# Editing a nanobody against an IS110 family transposase

The surface this nanobody covers is a largely nonpolar patch on an IS110 family transposase from Pseudomonadota, where an exposed strand runs between two helices. The target sequence may be just one domain of the protein.

Target: MQVLYPRCAGLDVHKDTIVACVRCVSAPTHQEVRSFESTTGGLLALADWLAAHACTHVAMEATGIYWKPVWHILE

Starting nanobody: QVQLQESGGGLVQAGGSLRLSCAASGRLSSINLTGWYRQAPGKERELVATIIKNGNTYYADSVRGRFTIARDNAKNTVYLQMNSLNPEDTAVYYCNALKIDEEIPMIYLYWGQGTQVTVSS

Modelled complex:
Amino acid sequence: MQVLYPRCAGLDVHKDTIVACVRCVSAPTHQEVRSFESTTGGLLALADWLAAHACTHVAMEATGIYWKPVWHILE
Amino acid sequence: QVQLQESGGGLVQAGGSLRLSCAASGRLSSINLTGWYRQAPGKERELVATIIKNGNTYYADSVRGRFTIARDNAKNTVYLQMNSLNPEDTAVYYCNALKIDEEIPMIYLYWGQGTQVTVSS
């Protein structure tokens, strides 16, 4: 059984870019897509964008790279 | 699961100062980003300040030089010191945390309930 989250996002993580989609399940349901660089500045902008949309759960998918190293630049 | 509780909001005169606190139920040192957002009536929620795991801080242009974000890992608390307040700073302030799961490709965002800050002229 999977709980539907009214404000969620999916990330497609690549070496140099992250493509993000935010979905707000309301009446009417809407979504927004935006790309971010895999740099400190880009990841901060992505985090801000997710927060501004009040997302709570964000799933990531990474083809050909391990998603953890991309985010380690914020450590 | 992280729970966030804000405190310190209230009414303050223009030019005054206020310090907001955000107490976290989990280990704050394991959180990747912690920050403050605000939402004024009729406006979208906006970033005020962020502190990342290594201690670096980032500020919105509108508050740079007036607001300071700080983290106390021993107390599991993040602070926002707000100086030289003006009426345009009036908003509900929300504490936010972003945690990247260590084992699966998930990011979690946690929000406090918000605390009202009102700056009178």
């Amino acid at each position: 059984m999977q709980v539907l989250y009214p404000r969620c996002a999916g990330l497609d993580v690549h070496k140099d870019t992250i493509v993000a989609c935010v979905r707000c399940v309301s009446a009417p349901t809407h979504q927004e897509v935006r790309s971010f660089e895999s740099t400190t500045g880009g990841l901060l902008a992505l985090a801000d964008w997710l927060a501004a949309h009040a997302c709570t759960h964000v799933a990531m998918e990474a083809t050909g790279i391990y998603w953890k190293p991309v985010w380690h630049i914020l450590e | 699961q992280v729970q966030l509780q804000e405190s310190g909001g209230g009414l303050v005169q223009a030019g005054g100062s206020l310090r907001l606190s955000c107490a976290a139920s989990g280990r704050l040192s394991s959180i990747n980003l912690t920050g403050w957002y605000r939402q004024a009536p009729g406006k979208e929620r906006e970033l005020v300040a962020t502190i990342i795991k290594n201690g670096n801080t980032y500020y919105a242009d509108s508050v740079r030089g007036r607001f300071t974000i700080a983290r106390d890992n021993a107390k599991n608390t993040v602070y926002l010191q707000m100086n030289s307040l003006n009426p345009e700073d009036t908003a509900v302030y929300y504490c936010n945390a972003l945690k990247i799961d260590e084992e699966i490709p998930m990011i979690y965002l946690y929000w406090g309930q918000g605390t009202q800050v009102t700056v009178s002229s």

All structures and outcomes here are computed predictions, not measurements. Residues are numbered sequentially along each chain, without an antibody numbering scheme.

The binder's CDR3 loop pairs backbone to backbone with target Thr56, Val58 and Met60, and reaches target Trp67 and Trp71 on one helix. Its CDR2 and framework meet the other helix, around target Leu44, Asp48 and Ala51. Each mutant is built from the running best, initially the starting nanobody, and compared with it.

## Ile100→Val

Does Ile100→Val make this binder stickier to the target?

Result: Yes, it is predicted to be stickier. In CDR3, isoleucine and valine both rest against target Trp67 and Trp71. Valine keeps the branched, nonpolar shape with one carbon fewer and may fit these rings more easily, though the unchanged contacts do not explain the gain. This mutant becomes the running best.

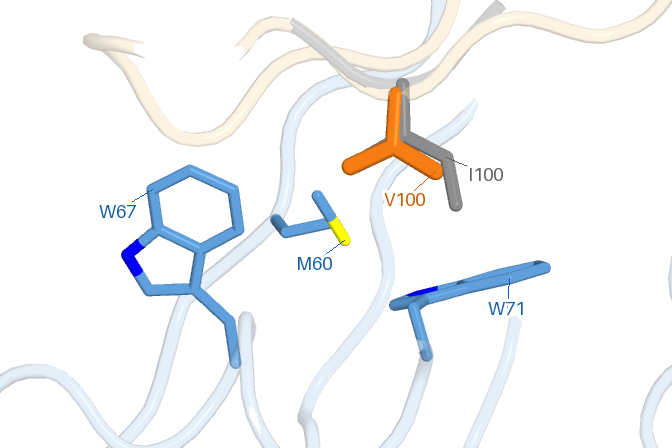
Ile100→Val beside target Met60, Trp67 and Trp71, with the old side chain gray, the new one orange and target residues blue. These views use one predicted model apiece and draw its polar contacts as dashes; the description keeps to bonds found in a majority of the models.

## Ile52→Phe

Does Ile52→Phe reduce the binder's affinity for the target?

Result: Yes, predicted affinity falls sharply. The CDR2 isoleucine touches target Leu74, while phenylalanine also reaches target Thr40 and Leu44. More contact need not mean a better fit, and the rigid ring may be too bulky here. Ile52 stays.

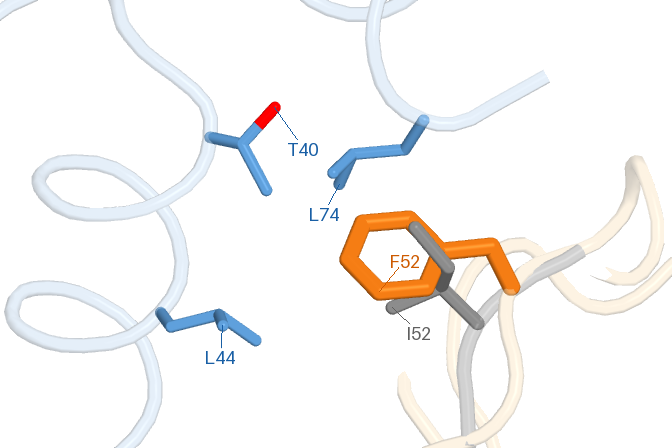
Ile52→Phe with target Thr40, Leu44 and Leu74.

## Leu109→Tyr

What is the likely effect of Leu109→Tyr?

Result: A predicted loss in binding. This CDR3 leucine lies against target Leu50, Ala51 and Cys55 and shares a backbone hydrogen bond with target Thr56. Tyrosine keeps all this, adds contact with target Thr56 and Val58, and hydrogen-bonds to the backbone of target Ala47. The added contacts do not explain the loss, but this nonpolar recess may suit leucine better than a large ring with a polar tip.

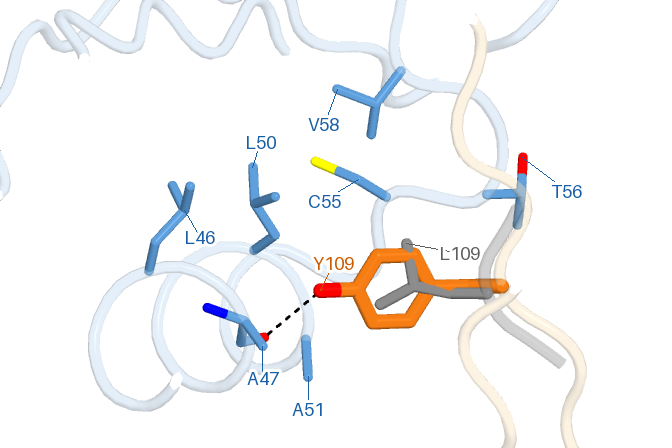
Leu109→Tyr among target Ala47, Leu50, Ala51, Cys55, Thr56 and Val58.

## Pro105→Ile and Ile107→Leu

Is Pro105→Ile with Ile107→Leu a neutral change for binding?

Result: No, it is predicted to be very detrimental, and the mutant cannot be placed reliably on the target. In the running best, these CDR3 residues form backbone hydrogen bonds with target Met60 and Val58, respectively. Both side chains touch target Met60, with proline also meeting target Trp67 and isoleucine target Trp71. Losing proline's rigidity or isoleucine's strand-favoring branch could upset the pairing, but the two effects cannot be separated.

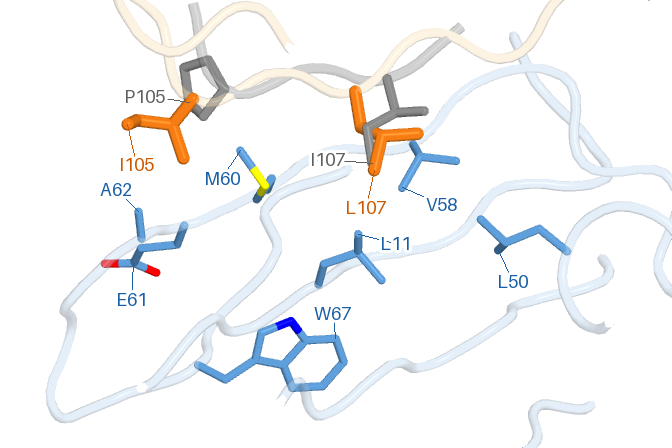
Pro105→Ile and Ile107→Leu near target Leu11, Val58, Met60 and Trp67.

## Glu102→Asp and Ile107→Trp

True or false: Glu102→Asp with Ile107→Trp would cost the binder some of its binding.

Result: True, a large loss is predicted, leaving no dependable model of the complex. In CDR3, Glu102 normally makes a hydrogen bond involving backbone with target Lys68, while Ile107 nestles against target Met60 and Trp71. Tryptophan's bulk is a more plausible problem than the shortened acid, although this mutant alone cannot show that.

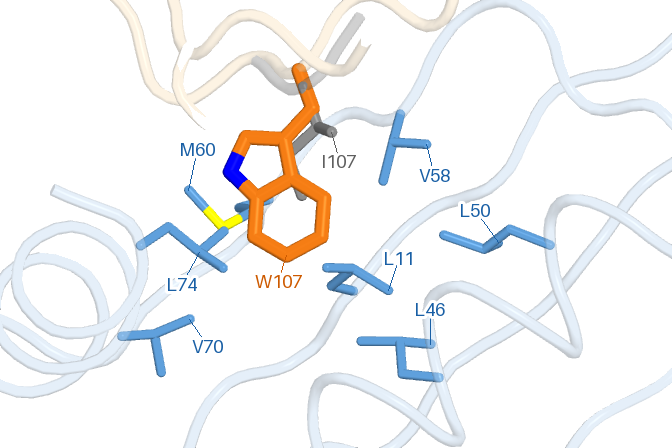
Ile107→Trp near target Leu11, Leu50, Val58, Met60 and Leu74.

## Ile52→Glu and Ile107→Leu

Would ordering Ile52→Glu with Ile107→Leu get you a better binder?

Result: No, a much worse one is expected, and its position on the target is uncertain. Glutamate puts a charge where Ile52 touches nonpolar target Leu74, and leucine shifts the branch point of the side chain that meets target Met60 and Trp71. Every mutant altering Ile107 so far fares badly, which casts suspicion on that position, but each carries a second edit.

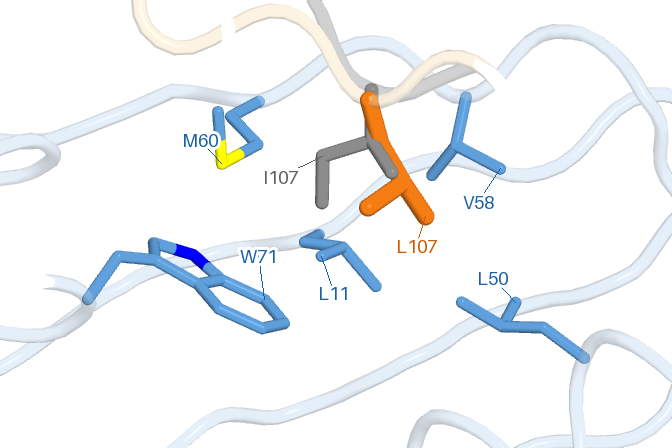
Ile107→Leu, laid onto the earlier design's pose, with target Leu11, Leu50, Val58, Met60 and Trp71.

## Leu98→Thr

Does Leu98→Thr make the binder stickier?

Result: No, it is predicted to be far less sticky, with no trustworthy bound arrangement. Leu98, in CDR3, leans on target Ala47. Threonine is shorter and more polar, so it may leave a gap there or support the loop less well.

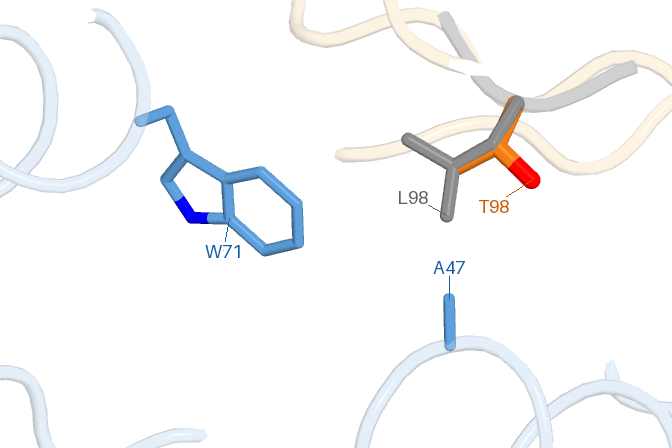
Leu98→Thr with target Ala47 and Trp71.

## Tyr58→Arg and Ile104→Val

Does Tyr58→Arg with Ile104→Val reduce affinity?

Result: No, predicted affinity rises greatly. In CDR2, arginine keeps tyrosine's contact with target Leu44 and adds a salt bridge to target Asp48. CDR3 position 104 only grazes target Trp67, before and after.

The framework also settles closer: binder Tyr37, Glu44 and Arg45 gain contacts with target Asp48, Ala52 and Ala54, respectively. Meanwhile, binder Leu33 loses target Leu74 and binder Leu109 loses target Ala51. The salt bridge is an appealing explanation, but neither edit is tested alone. Both carry forward into the new running best.

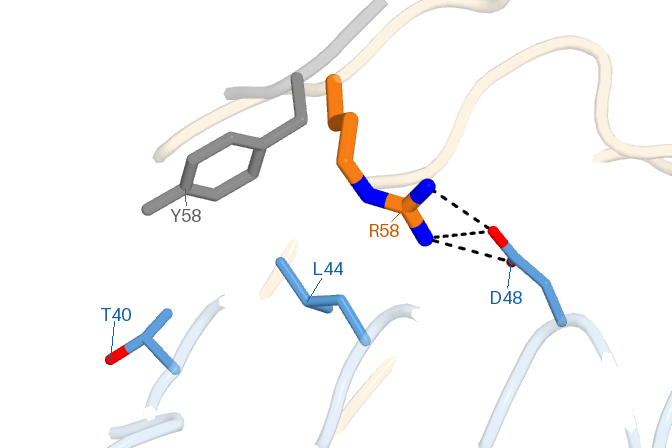
Tyr58→Arg with target Thr40, Leu44 and Asp48.

## Leu33→His and Val100→Lys

What is the likely effect of Leu33→His with Val100→Lys?

Result: A large predicted loss. The CDR1 leucine brushes target Leu44 and Ala47, whereas histidine finds no lasting partner. Lysine keeps target Trp71 and forms a salt bridge with target Glu75, but gives up target Trp67. Other contacts shuffle, with binder Lys53 losing target Glu75 and binder Glu44 losing target Ala52. The new charge pair apparently cannot offset the losses, and either edit could be responsible.

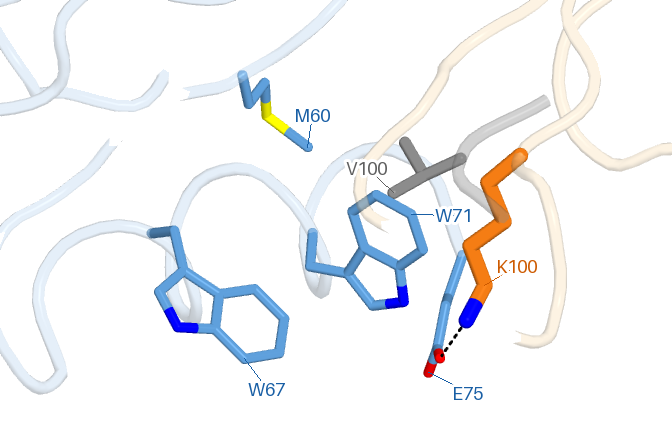
Val100→Lys with target Met60, Trp67, Trp71 and Glu75.

## Val100→Tyr

Is Val100→Tyr neutral for binding?

Result: No, it is predicted to be detrimental. Like lysine, tyrosine keeps target Trp71, leaves target Trp67 and reaches target Glu75, here through a hydrogen bond. Target Glu75 loses contact with binder Lys53 and ends up near the like-charged binder Glu102. The variants at position 100 together suggest that a compact side chain touching both tryptophans works best.

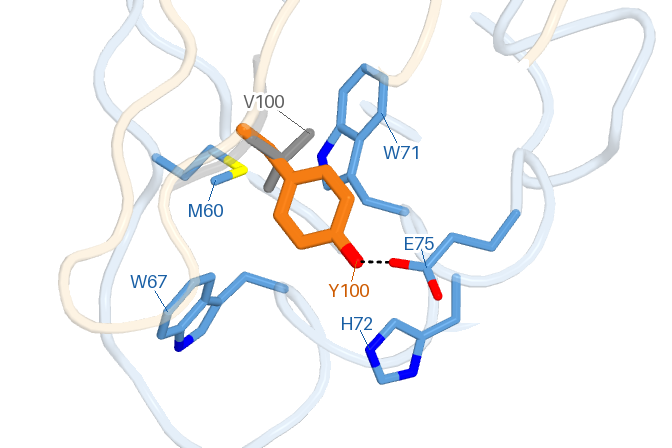
Val100→Tyr with target Met60, Trp67, Trp71, His72 and Glu75.

## Glu102→Asp

True or false: Glu102→Asp on its own would cost some binding.

Result: False, predicted binding is retained. The hydrogen bond with target Lys68 persists, as might be expected of one involving backbone. This points toward Ile107→Trp as the trouble in the earlier pair, although the running best has changed since then. With no gain from the edit, Glu102 stays.

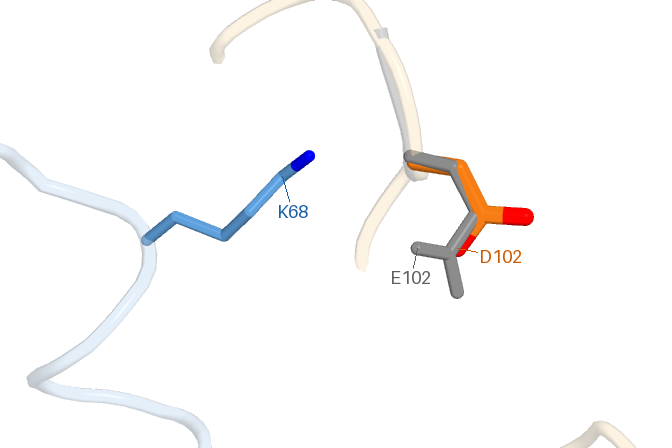
Glu102→Asp beside target Lys68.

## Arg58→Gly and Tyr108→Gln

Would Arg58→Gly with Tyr108→Gln give you a better binder?

Result: No, a far worse one is predicted. Glycine gives up both the contact with target Leu44 and the salt bridge to target Asp48, while glutamine in CDR3 still touches target His57, as tyrosine does. Binder Leu33 picks up target Leu44, but framework contacts with target Ala52 and Ala54 disappear. This fits an important role for Arg58, though losing the tyrosine ring may also matter.

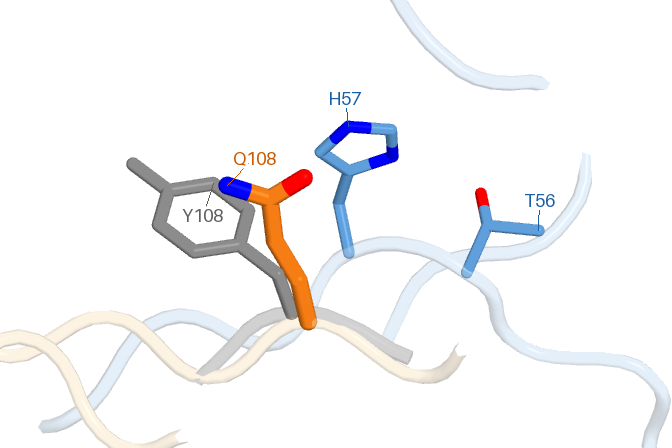
Tyr108→Gln with target Thr56 and His57.

## Asn54→His

Does Asn54→His make the binder stickier?

Result: No, it is predicted to be about equally sticky. The CDR2 asparagine only skims target Glu75, whereas histidine rests against it and hydrogen-bonds to its backbone. At the end of the target chain shown, such a bond may do little more than replace one with water. Asn54 stays.

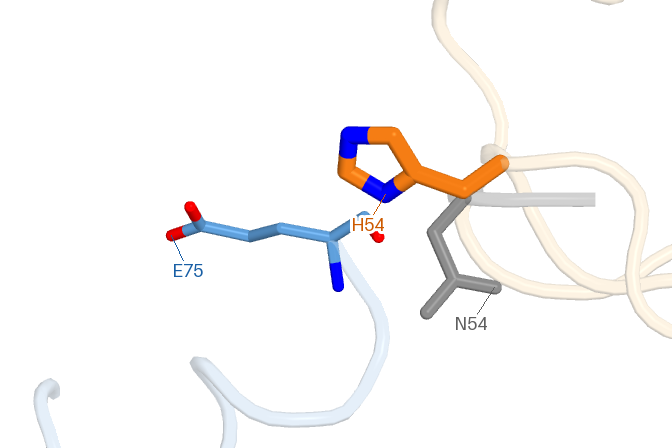
Asn54→His beside target Glu75.

## Met106→Ile

Does Met106→Ile reduce affinity?

Result: Yes, predicted affinity drops steeply. This CDR3 methionine lies across target Val58 and Ala59, while isoleucine makes only glancing contact with target Val58 and Met60. Binder Glu44 also loses target Ala52. A long, flexible side chain probably drapes over this strand in a way that a shorter, branched one cannot.

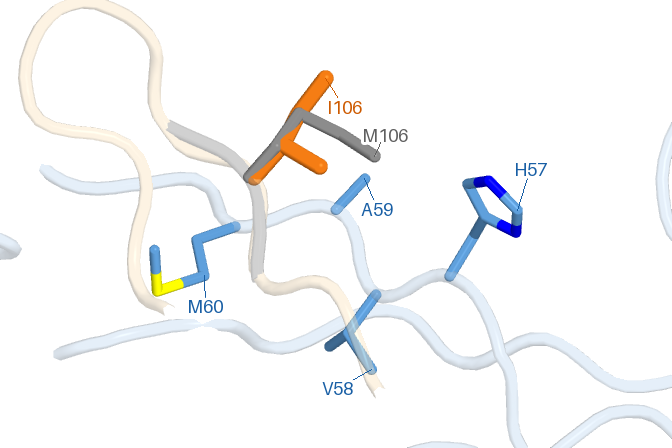
Met106→Ile along target His57, Val58, Ala59 and Met60.

## Ile52→Val

What is the likely effect of Ile52→Val?

Result: No real change is predicted. In the running best, Ile52 sits only lightly against target Leu44 and Leu74. Valine makes firmer contact with target Leu74, and binder Leu33 now meets both target leucines. Neighboring nonpolar side chains seem able to share this surface, but the edit is not kept.

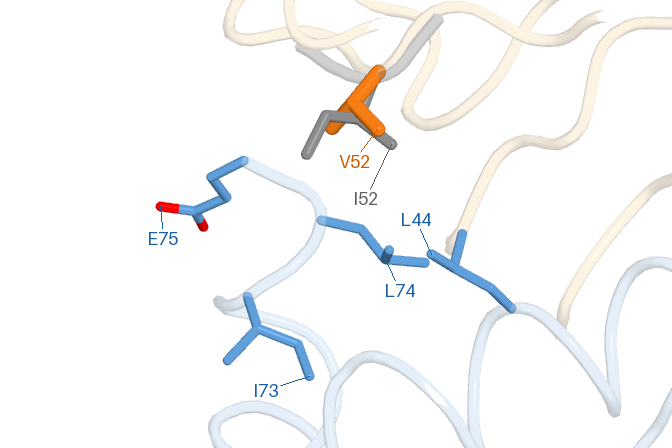
Ile52→Val with target Leu44, Ile73, Leu74 and Glu75.

## Ile52→Met

Is Ile52→Met neutral for binding?

Result: Yes, it is predicted to be neutral. Methionine also settles against target Leu74, and binder Leu33 again meets target Leu44 and Leu74. The site appears to accept small or flexible nonpolar side chains, in contrast to the phenylalanine ring tried on an earlier running best. Ile52 stays.

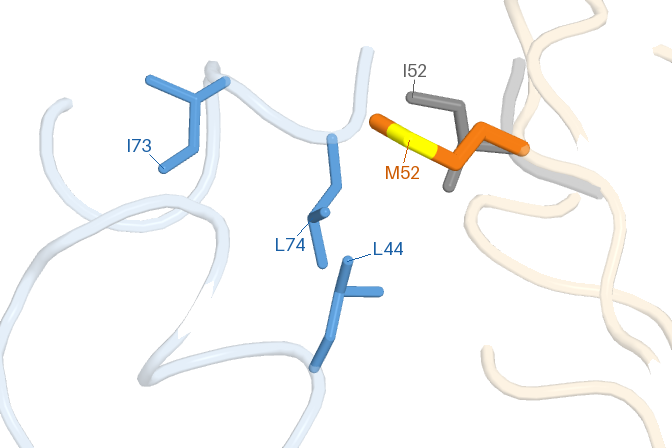
Ile52→Met with target Leu44, Ile73 and Leu74.

## Leu109→His

True or false: Leu109→His would cost some binding.

Result: True, a large loss is predicted. Histidine keeps leucine's contacts with target Leu50 and Thr56, including the backbone hydrogen bond, and adds target Ala51. However, binder Glu44 and Arg45 lose target Ala52 and Ala54. As with tyrosine, a ring bearing polar atoms seems ill suited to this recess, and here it may also nudge the framework away.

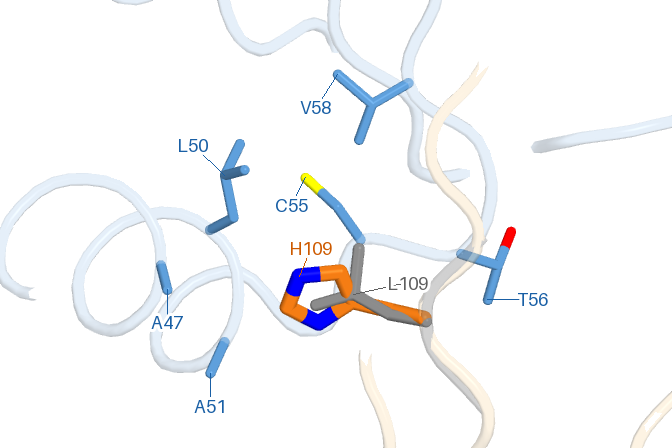
Leu109→His among target Ala47, Leu50, Ala51, Cys55, Thr56 and Val58.

## Arg58→Glu and Asp101→Phe

Would Arg58→Glu with Asp101→Phe give you a better binder?

Result: No, a much worse one is expected, and no convincing complex emerges. Glutamate replaces the salt-bridge partner of target Asp48 with a like charge. Phenylalanine replaces a CDR3 aspartate that has only slight contact with target Trp67. Repulsion is a plausible cause, but the phenylalanine could also disturb the loop.

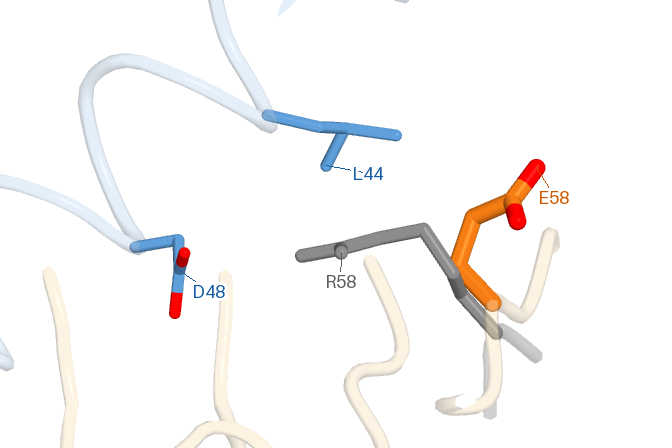
Arg58→Glu with target Leu44 and Asp48.

## The overall best

The best design carries Tyr58→Arg, Ile100→Val and Ile104→Val. It is predicted to bind far better than the starting nanobody, and its interface is modelled with confidence.

Final nanobody: QVQLQESGGGLVQAGGSLRLSCAASGRLSSINLTGWYRQAPGKERELVATIIKNGNTRYADSVRGRFTIARDNAKNTVYLQMNSLNPEDTAVYYCNALKVDEEVPMIYLYWGQGTQVTVSS

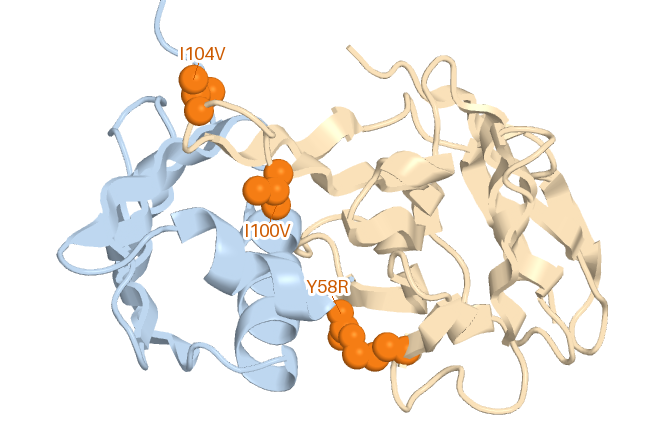
The final complex, with the target pale blue, the binder pale orange and the side chains that differ from the start as orange spheres.

## What this target wants from a binder

The predictions favor a CDR3 that pairs with the target's strand, with binder Pro105, Ile107 and Leu109 making backbone hydrogen bonds to target Met60, Val58 and Thr56. Proline and isoleucine are the safest choices at the first two positions, though neither is changed alone.

They also favor nonpolar side chains of the right shape: compact valine at binder position 100 against target Trp67 and Trp71, flexible methionine at 106 across the strand, and leucines at 98 and 109 against target Ala47 and Leu50. On that same helix, they favor arginine at binder position 58, pairing with target Asp48, although the evidence comes only from paired edits. The stronger predictions also tend to keep the framework close to target Ala52 and Ala54.

There is some latitude, since binder position 52 accepts isoleucine, valine or methionine, 54 accepts asparagine or histidine, and 102 accepts either acid. The predictions argue against rings at binder positions 52, 100 and 109, against threonine at 98 and isoleucine at 106, and probably against an acid facing target Asp48. Added polar bonds to target Glu75 bring no predicted gain, especially when they come at the expense of nonpolar contact.